# Editing a minibinder against BrxF

The target is BrxF, a P-loop-containing protein of the BREX-3 system from Bacillaceae.

Target sequence: MSLRKQLETNIEAIKGQRYQFLLLSFQANIKSKITVALKEVGASTFNLNLLLANKLKELPISKRKRAVKDILREALNEVKDEVVYFERIEYLFDEELNQDPLKLFEYLSGNKVLLINWPGDVRVNGLSYGTPGHPEYYQVDGYQDHLVAL

Starting binder: MNLSDLTNEEMRAELEAIIEVRPSVTLMFDGEAMTPRQVLKLLDEGETEIAFVYVVRYKERIKALRRR

A model of the two together, with the target as the first chain:
């Protein structure tokens, strides 16, 4: 099955679910093929690292946490496409932002289907990002129904 | 392509300021913990996104430390 067909199949399946987002897990060597497949399914691409950095750079650190949801929702409202891809999300794990990325994706999904480049590890019964002991370390149980290994 | 509003000179200056104060602080990018000196090297190689994000995250922390 082609990458395009795999994406299409999973997108259609997730539209019937409560939270319309998918976590894409893939090796770096197929990144360009994934990029082509994302264009084929009509996904608009966001670099969340750059979007957040551009919007937050003028805010004091104490105000950045509260601005994240509105910044992202406003950006999503400005695009026409029904499918959106978040290609870089590592800023969401920033200790100072104090975000729960999976809960954030639940909040942002609904009007659009979100495809997310998952930068962390996939575990038997959960997800993780970073190294234990690092301030950005994140661990959550569940979400297997949202995971697409490509 | 330049994906940030800051010039490379501006990002370099900010990274050097971070190195002065917090040389061992790291951020995770692409599965790696990166120090500001490693980020400065990546900026010199044309990787502007990591440098920009690093600078935005730590710029206010360094200012607050200097004001104390």
């Amino acid at each position: 099955m082609s990458l395009r067909k795999q994406l299409e199949t999973n997108i259609e399946a997730i539209k019937g679910q409560r939270y319309q987002f998918l976590l894409l897990s893939f090796q770096a060597n197929i990144k360009s093929k994934i990029t082509v497949a994302l264009k084929e399914v009509g996904a608009s691409t966001f670099n969340l690292n750059l979007l957040l950095a551009n919007k937050l750079k003028e805010l004091p650190i104490s105000k950045r946490k509260r601005a994240v949801k509105d910044i992202l929702r406003e950006a999503l409202n400005e695009v026409k496409d029904e499918v959106v891809y978040f290609e870089r999300i590592e800023y969401l794990f920033d200790e100072e932002l104090n975000q729960d990325p999976l809960k954030l994706f639940e909040y942002l999904s609904g009007n659009k289907v979100l495809l997310i480049n998952w930068p962390g590890d996939v575990r038997v019964n959960g997800l993780s990002y970073g190294t234990p002991g690092h301030p950005e370390y994140y661990q959550v149980d569940g979400y297997q129904d949202h995971l697409v290994a490509l | 392509m330049n994906l940030s509003d800051l010039t490379n000179e501006e990002m370099r200056a900010e990274l050097e300021a971070i190195i002065e104060v917090r040389p061992s602080v790291t951020l995770m990018f692409d599965g790696e913990a990166m120090t500001p000196r490693q980020v400065l090297k990546l900026l010199d190689e044309g990787e502007t996104e990591i440098a920009f994000v690093y600078v935005v995250r730590y710029k206010e922390r360094i200012k607050a430390l200097r004001r104390r």

Every structure and outcome here is a computed prediction, and nothing rests on measured binding.

1. What happens when the starting binder receives G31R and E60P? Prediction: it binds more tightly. Loop residue G31 has no stable contact, whereas arginine there forms a salt bridge with target D121 and a hydrogen bond to the backbone of target G120. In helix 3, P60 keeps the glutamate's contact with target I61 but loses R64. The new charge pair is a plausible source of the gain, though the edits are not tested separately. This mutant becomes the template.

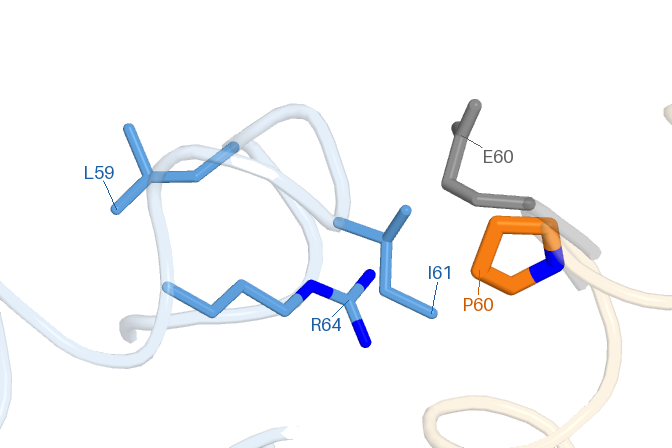
E60P near target L59, I61 and R64, with the old side chain gray, the new one orange and target residues blue, as in all the close-ups. Throughout, dashed lines are the polar contacts of just the one model drawn; a bond that most other predictions lack is treated as absent in the text.

2. How does the template respond to L27M and M28D? Prediction: affinity decreases sharply, and the mutant cannot be placed reliably on the target. In the template's first strand, L27 only grazes the target, while M28 makes backbone hydrogen bonds to target Y129 and E136 and rests against Y129, G130, H134 and E136. Aspartate would put a negative charge beside E136, a likely problem, although L27M may contribute. Neither edit is kept.

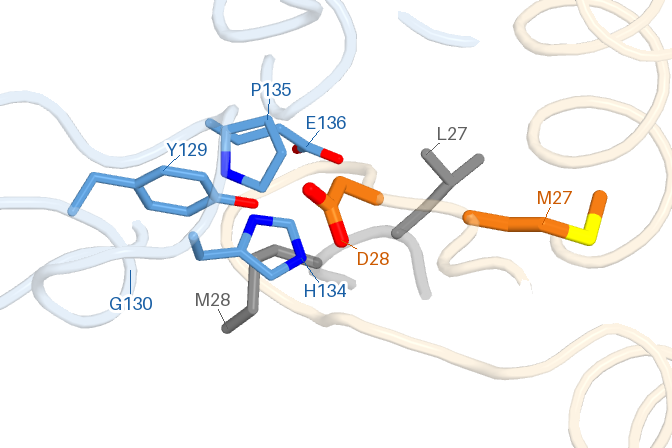
M28D and L27M laid onto the earlier pose, with target Y129, G130, H134, P135 and E136.

3. What does F52K do on its own? Prediction: the mutant binds more weakly. From helix 3, F52 covers target L50, A53, N54 and K57, but lysine only brushes L50. Binder L3 also loses L50, while R31 gains target P119. This patch seems to prefer a broad nonpolar ring to a flexible, charged chain, particularly with target K57 nearby. F52 stays.

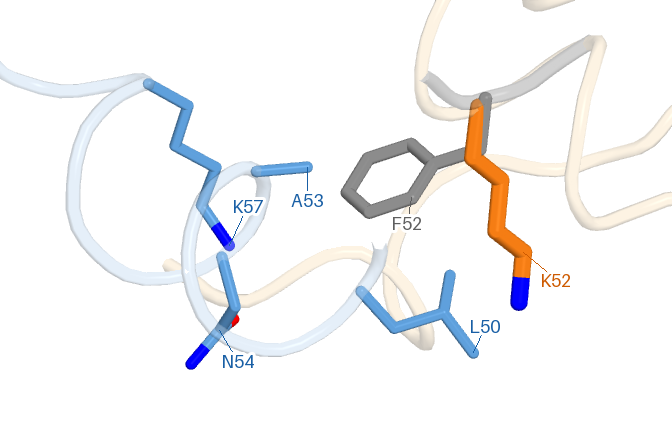
F52K beside target L50, A53, N54 and K57.

4. What about F29Y with F52N? Prediction: the modelled interface deteriorates badly. Strand residue F29 lightly touches target N49, R88 and Y129, and tyrosine settles against R88. Binder V56 also gains target Y91. However, N52 retains only L50 from the phenylalanine's patch. Lost nonpolar coverage would fit the previous mutant too, though F29Y may share the blame. The template is unchanged.

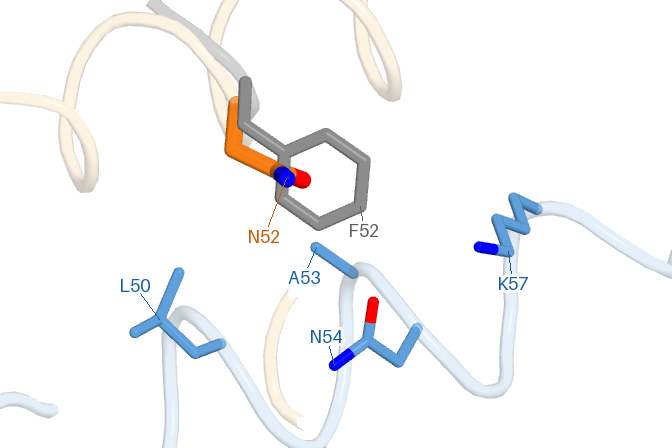
F52N with target L50, A53, N54 and K57.

5. How does a mutant with L27R and R57L fare? Prediction: it binds much more weakly. In helix 3, binder R57 lies against target Y91 and D94 and forms salt bridges with D94 and E136. Leucine keeps the packing but cannot pair with acids. R27 takes over those salt bridges from the strand, so the result suggests that it matters where the positive charge comes from. Both edits are dropped.

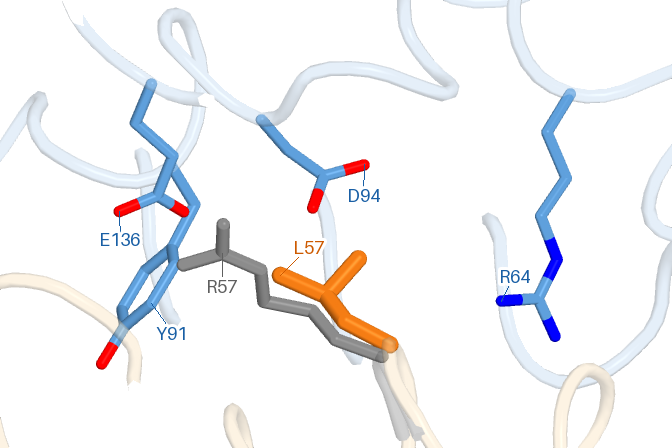
R57L among target R64, Y91, D94 and E136.

6. What follows from V56Y and R57N? Prediction: affinity decreases steeply, with no dependable binding arrangement. In the template, helix residue V56 sits against target A53 and K57, and its backbone hydrogen-bonds to target R64. Tyrosine may be too bulky there, while asparagine lacks the reach and charge that binder R57 offers the target's acids. Either could explain the loss, and neither is retained.

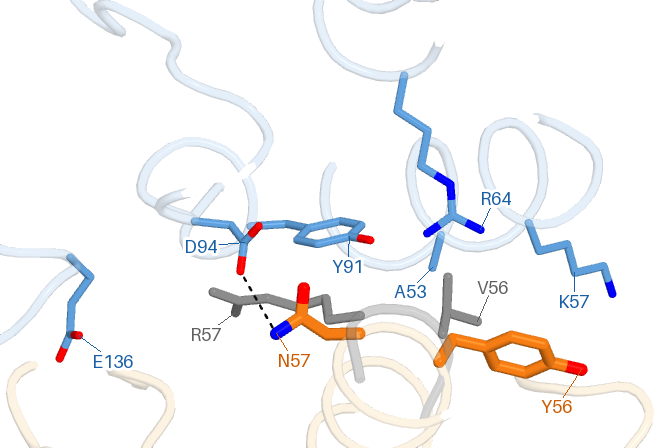
R57N and V56Y with target A53, K57, R64, Y91, D94 and E136.

7. Where do F29R and V56D lead? Prediction: binding is far weaker, and the model finds no convincing placement. Arginine at position 29 could be repelled by target R88. Aspartate at 56 replaces the nonpolar surface facing target A53 and may destabilize the helix. Without a trustworthy structure, these remain guesses. The template stands.

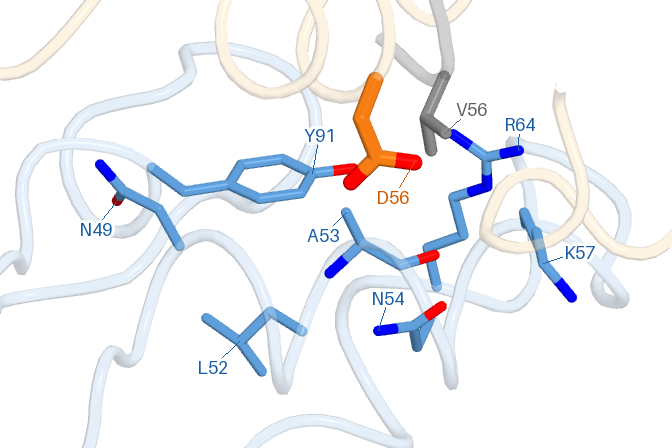
V56D laid onto the earlier pose, with target N49, L52, A53, N54, K57, R64 and Y91.

8. Does R61K make a difference? Prediction: affinity is essentially unchanged. Binder R61, in helix 3, forms a salt bridge with target D94 and contacts E96. Lysine gives up the bridge, keeps E96 and adds target I61. Either long, positive side chain appears acceptable here, and the template keeps arginine.

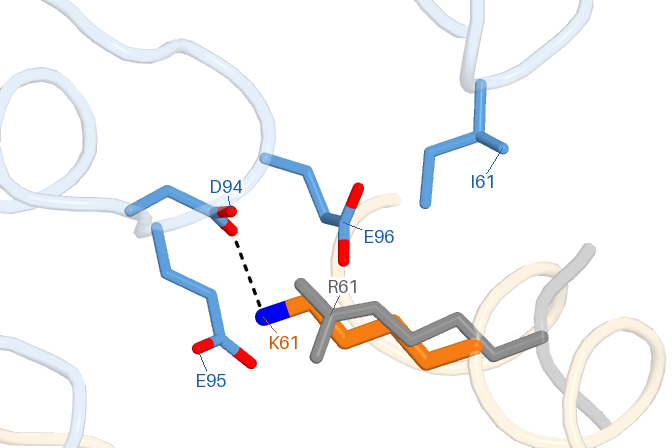
R61K near target I61, D94, E95 and E96.

9. What is the effect of R31Y and E49F? Prediction: the modelled interface deteriorates. Y31 lies against target P119 and G120, losing the arginine's hydrogen bond to G120 and salt bridge with D121. In helix 3, F49 still touches target L50 but lacks the glutamate's hydrogen bond to N47 and salt bridge with R88. Binder V53 also loses target Y91. Aromatic packing seems a poor trade for these polar links, and the pair is discarded.

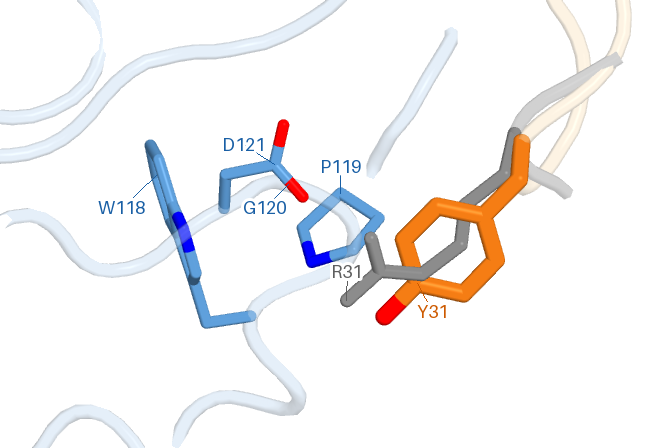
R31Y beside target W118, P119, G120 and D121.

10. How do L27V and V53S play out? Prediction: affinity decreases greatly. V27, like leucine, only skims target H134 and E136. In helix 3, V53 nestles against target N49 and Y91, whereas the smaller, polar serine makes only faint contact with N49 and A53. That lost packing is the likelier cause, despite a new contact between binder F29 and target E90. Neither edit is carried forward.

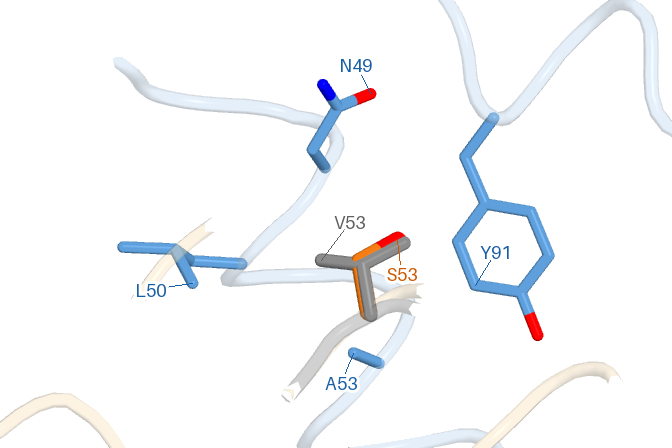
V53S with target N49, L50, A53 and Y91.

11. What does M28I do alone? Prediction: the mutant binds more tightly. Isoleucine preserves the backbone hydrogen bonds to target Y129 and E136 and the packing with Y129 and H134, while losing it with G130 and E136. Elsewhere, binder R57 and R61 gain salt bridges with target E95, and L3 loses target L50. Beta-branched residues favor strands, so isoleucine may steady this segment. This mutant is the new template.

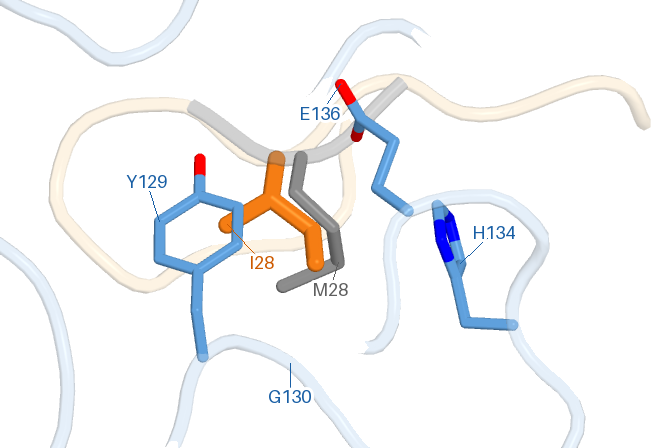
M28I against target Y129, G130, H134 and E136.

12. What comes of F29W and P60E? Prediction: the modelled interface is about as good as before. Tryptophan extends the phenylalanine's contact with target R88 to N49 and E90, while glutamate touches target I61 just as proline does. Binder L3 and V56 gain target L50 and Y91, respectively. The extra contacts bring no clear benefit, and proline does not look essential. The template stays as it is.

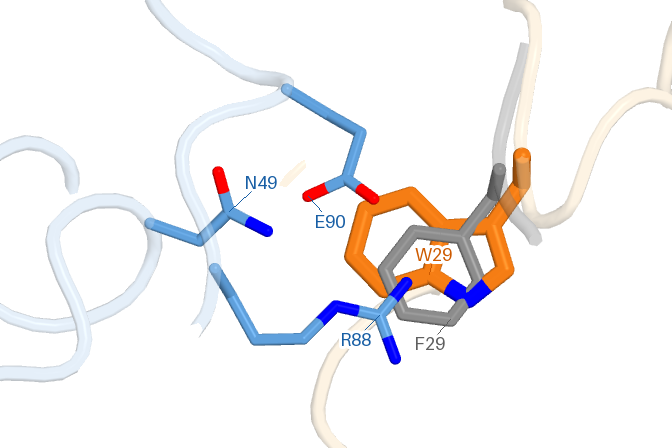
F29W near target N49, R88 and E90.

13. How does the template take S4G and L27A? Prediction: affinity increases. S4, in the N-terminal loop, has no lasting contact, but glycine forms a backbone hydrogen bond to target N54, perhaps thanks to its flexibility. A27 grazes target E136 as leucine does. Binder F29 loses target R88, and E49 loses a hydrogen bond to target N49. The contacts do not fully explain the gain or assign it to either edit. Both enter the template.

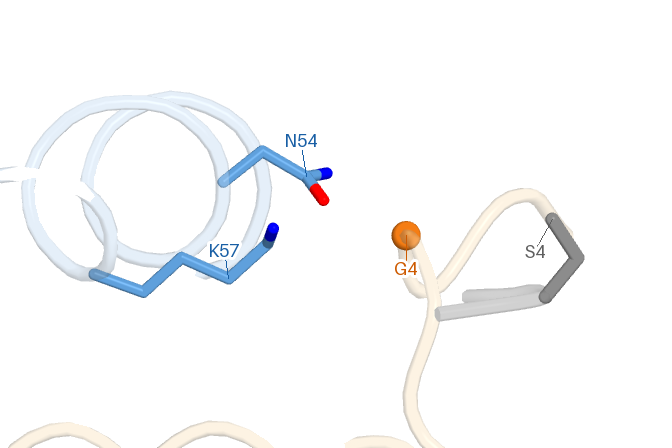
S4G with target N54 and K57, the old binder laid onto the new pose.

14. Do N2D and E10D matter? Prediction: binding stays about the same. Loop residue N2 makes a backbone hydrogen bond to target N54 that D2 lacks, and position 10, in helix 1, has no persistent contact either way. That bond appears dispensable. The edits are not adopted.

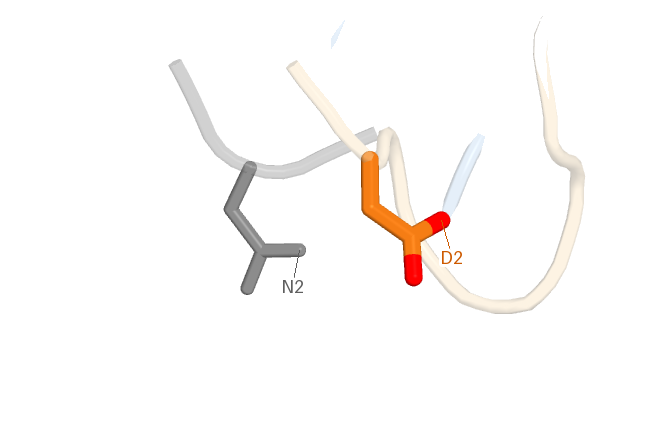
N2D, with the old binder laid onto the new pose and no target residue close enough to draw.

15. And N2D paired with L6M? Prediction: affinity hardly changes. Here D2 keeps the backbone hydrogen bond to target N54, and neither leucine nor methionine at loop position 6 engages the target steadily. Similar outcomes with and without the bond suggest that it matters little. The template is retained.

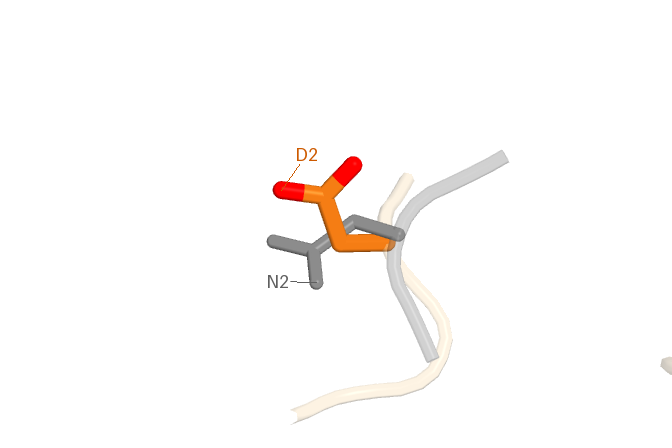
N2D, with no target residue near enough to be shown.

16. What results from L3D and T26I? Prediction: the mutant binds far more weakly. L3 lightly touches target L50 and N54, while aspartate has no stable contact. Loop residue I26 keeps the backbone hydrogen bond to target H134 but replaces threonine's side-chain bond with packing. Binder M1, N2 and F29 also lose target L50, N54 and E90, respectively. A displaced N-terminus, the missing hydroxyl or both may be responsible. The edits are left out.

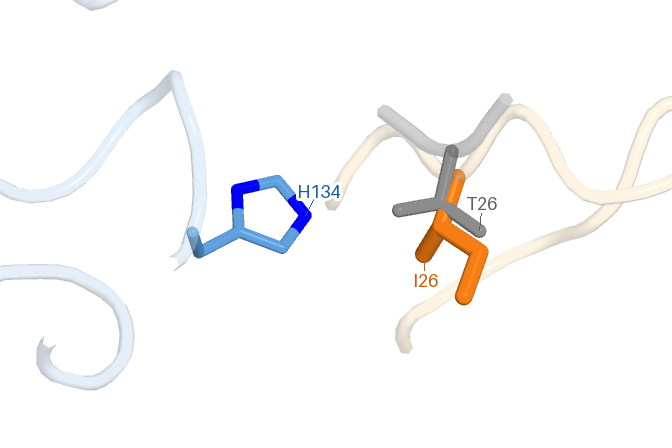
T26I beside target H134.

The best design overall is mutant 13, carrying S4G, L27A, M28I, G31R and E60P. It is predicted to bind much more tightly than the starting binder, with a confidently modelled interface.

Final sequence: MNLGDLTNEEMRAELEAIIEVRPSVTAIFDREAMTPRQVLKLLDEGETEIAFVYVVRYKPRIKALRRR

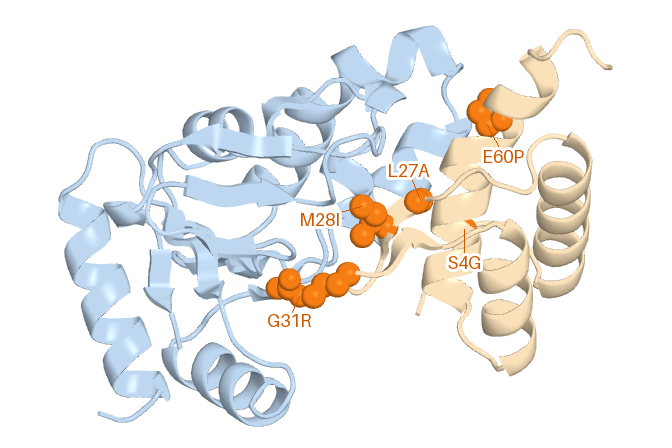
The final complex, with the target pale blue, the binder pale orange and side chains that differ from the start as orange spheres.

## What the predictions favor

Along binder helix 3, the predictions favor an aromatic F52 over target L50, A53, N54 and K57, with compact nonpolar side chains at 53 and 56. Charges complement this patch: binder R57 meets target D94, E95 and E136, and binder E49 meets target R88. Position 61 accepts arginine or lysine.

Around the binder's strand, they favor isoleucine at 28, its backbone bonded to target Y129 and E136, flanked by T26 at target H134 and R31 at target D121. The best design also has a small residue at 27 and a glycine at 4 that reaches target N54.

The clearest thing to avoid is trading F52 for a charged or polar residue. On the evidence of paired edits, the predictions also discourage aspartate at 3, 28 or 56, tyrosine at 56, serine at 53, and removing the charges at 31, 49 and 57 or the hydroxyl at 26.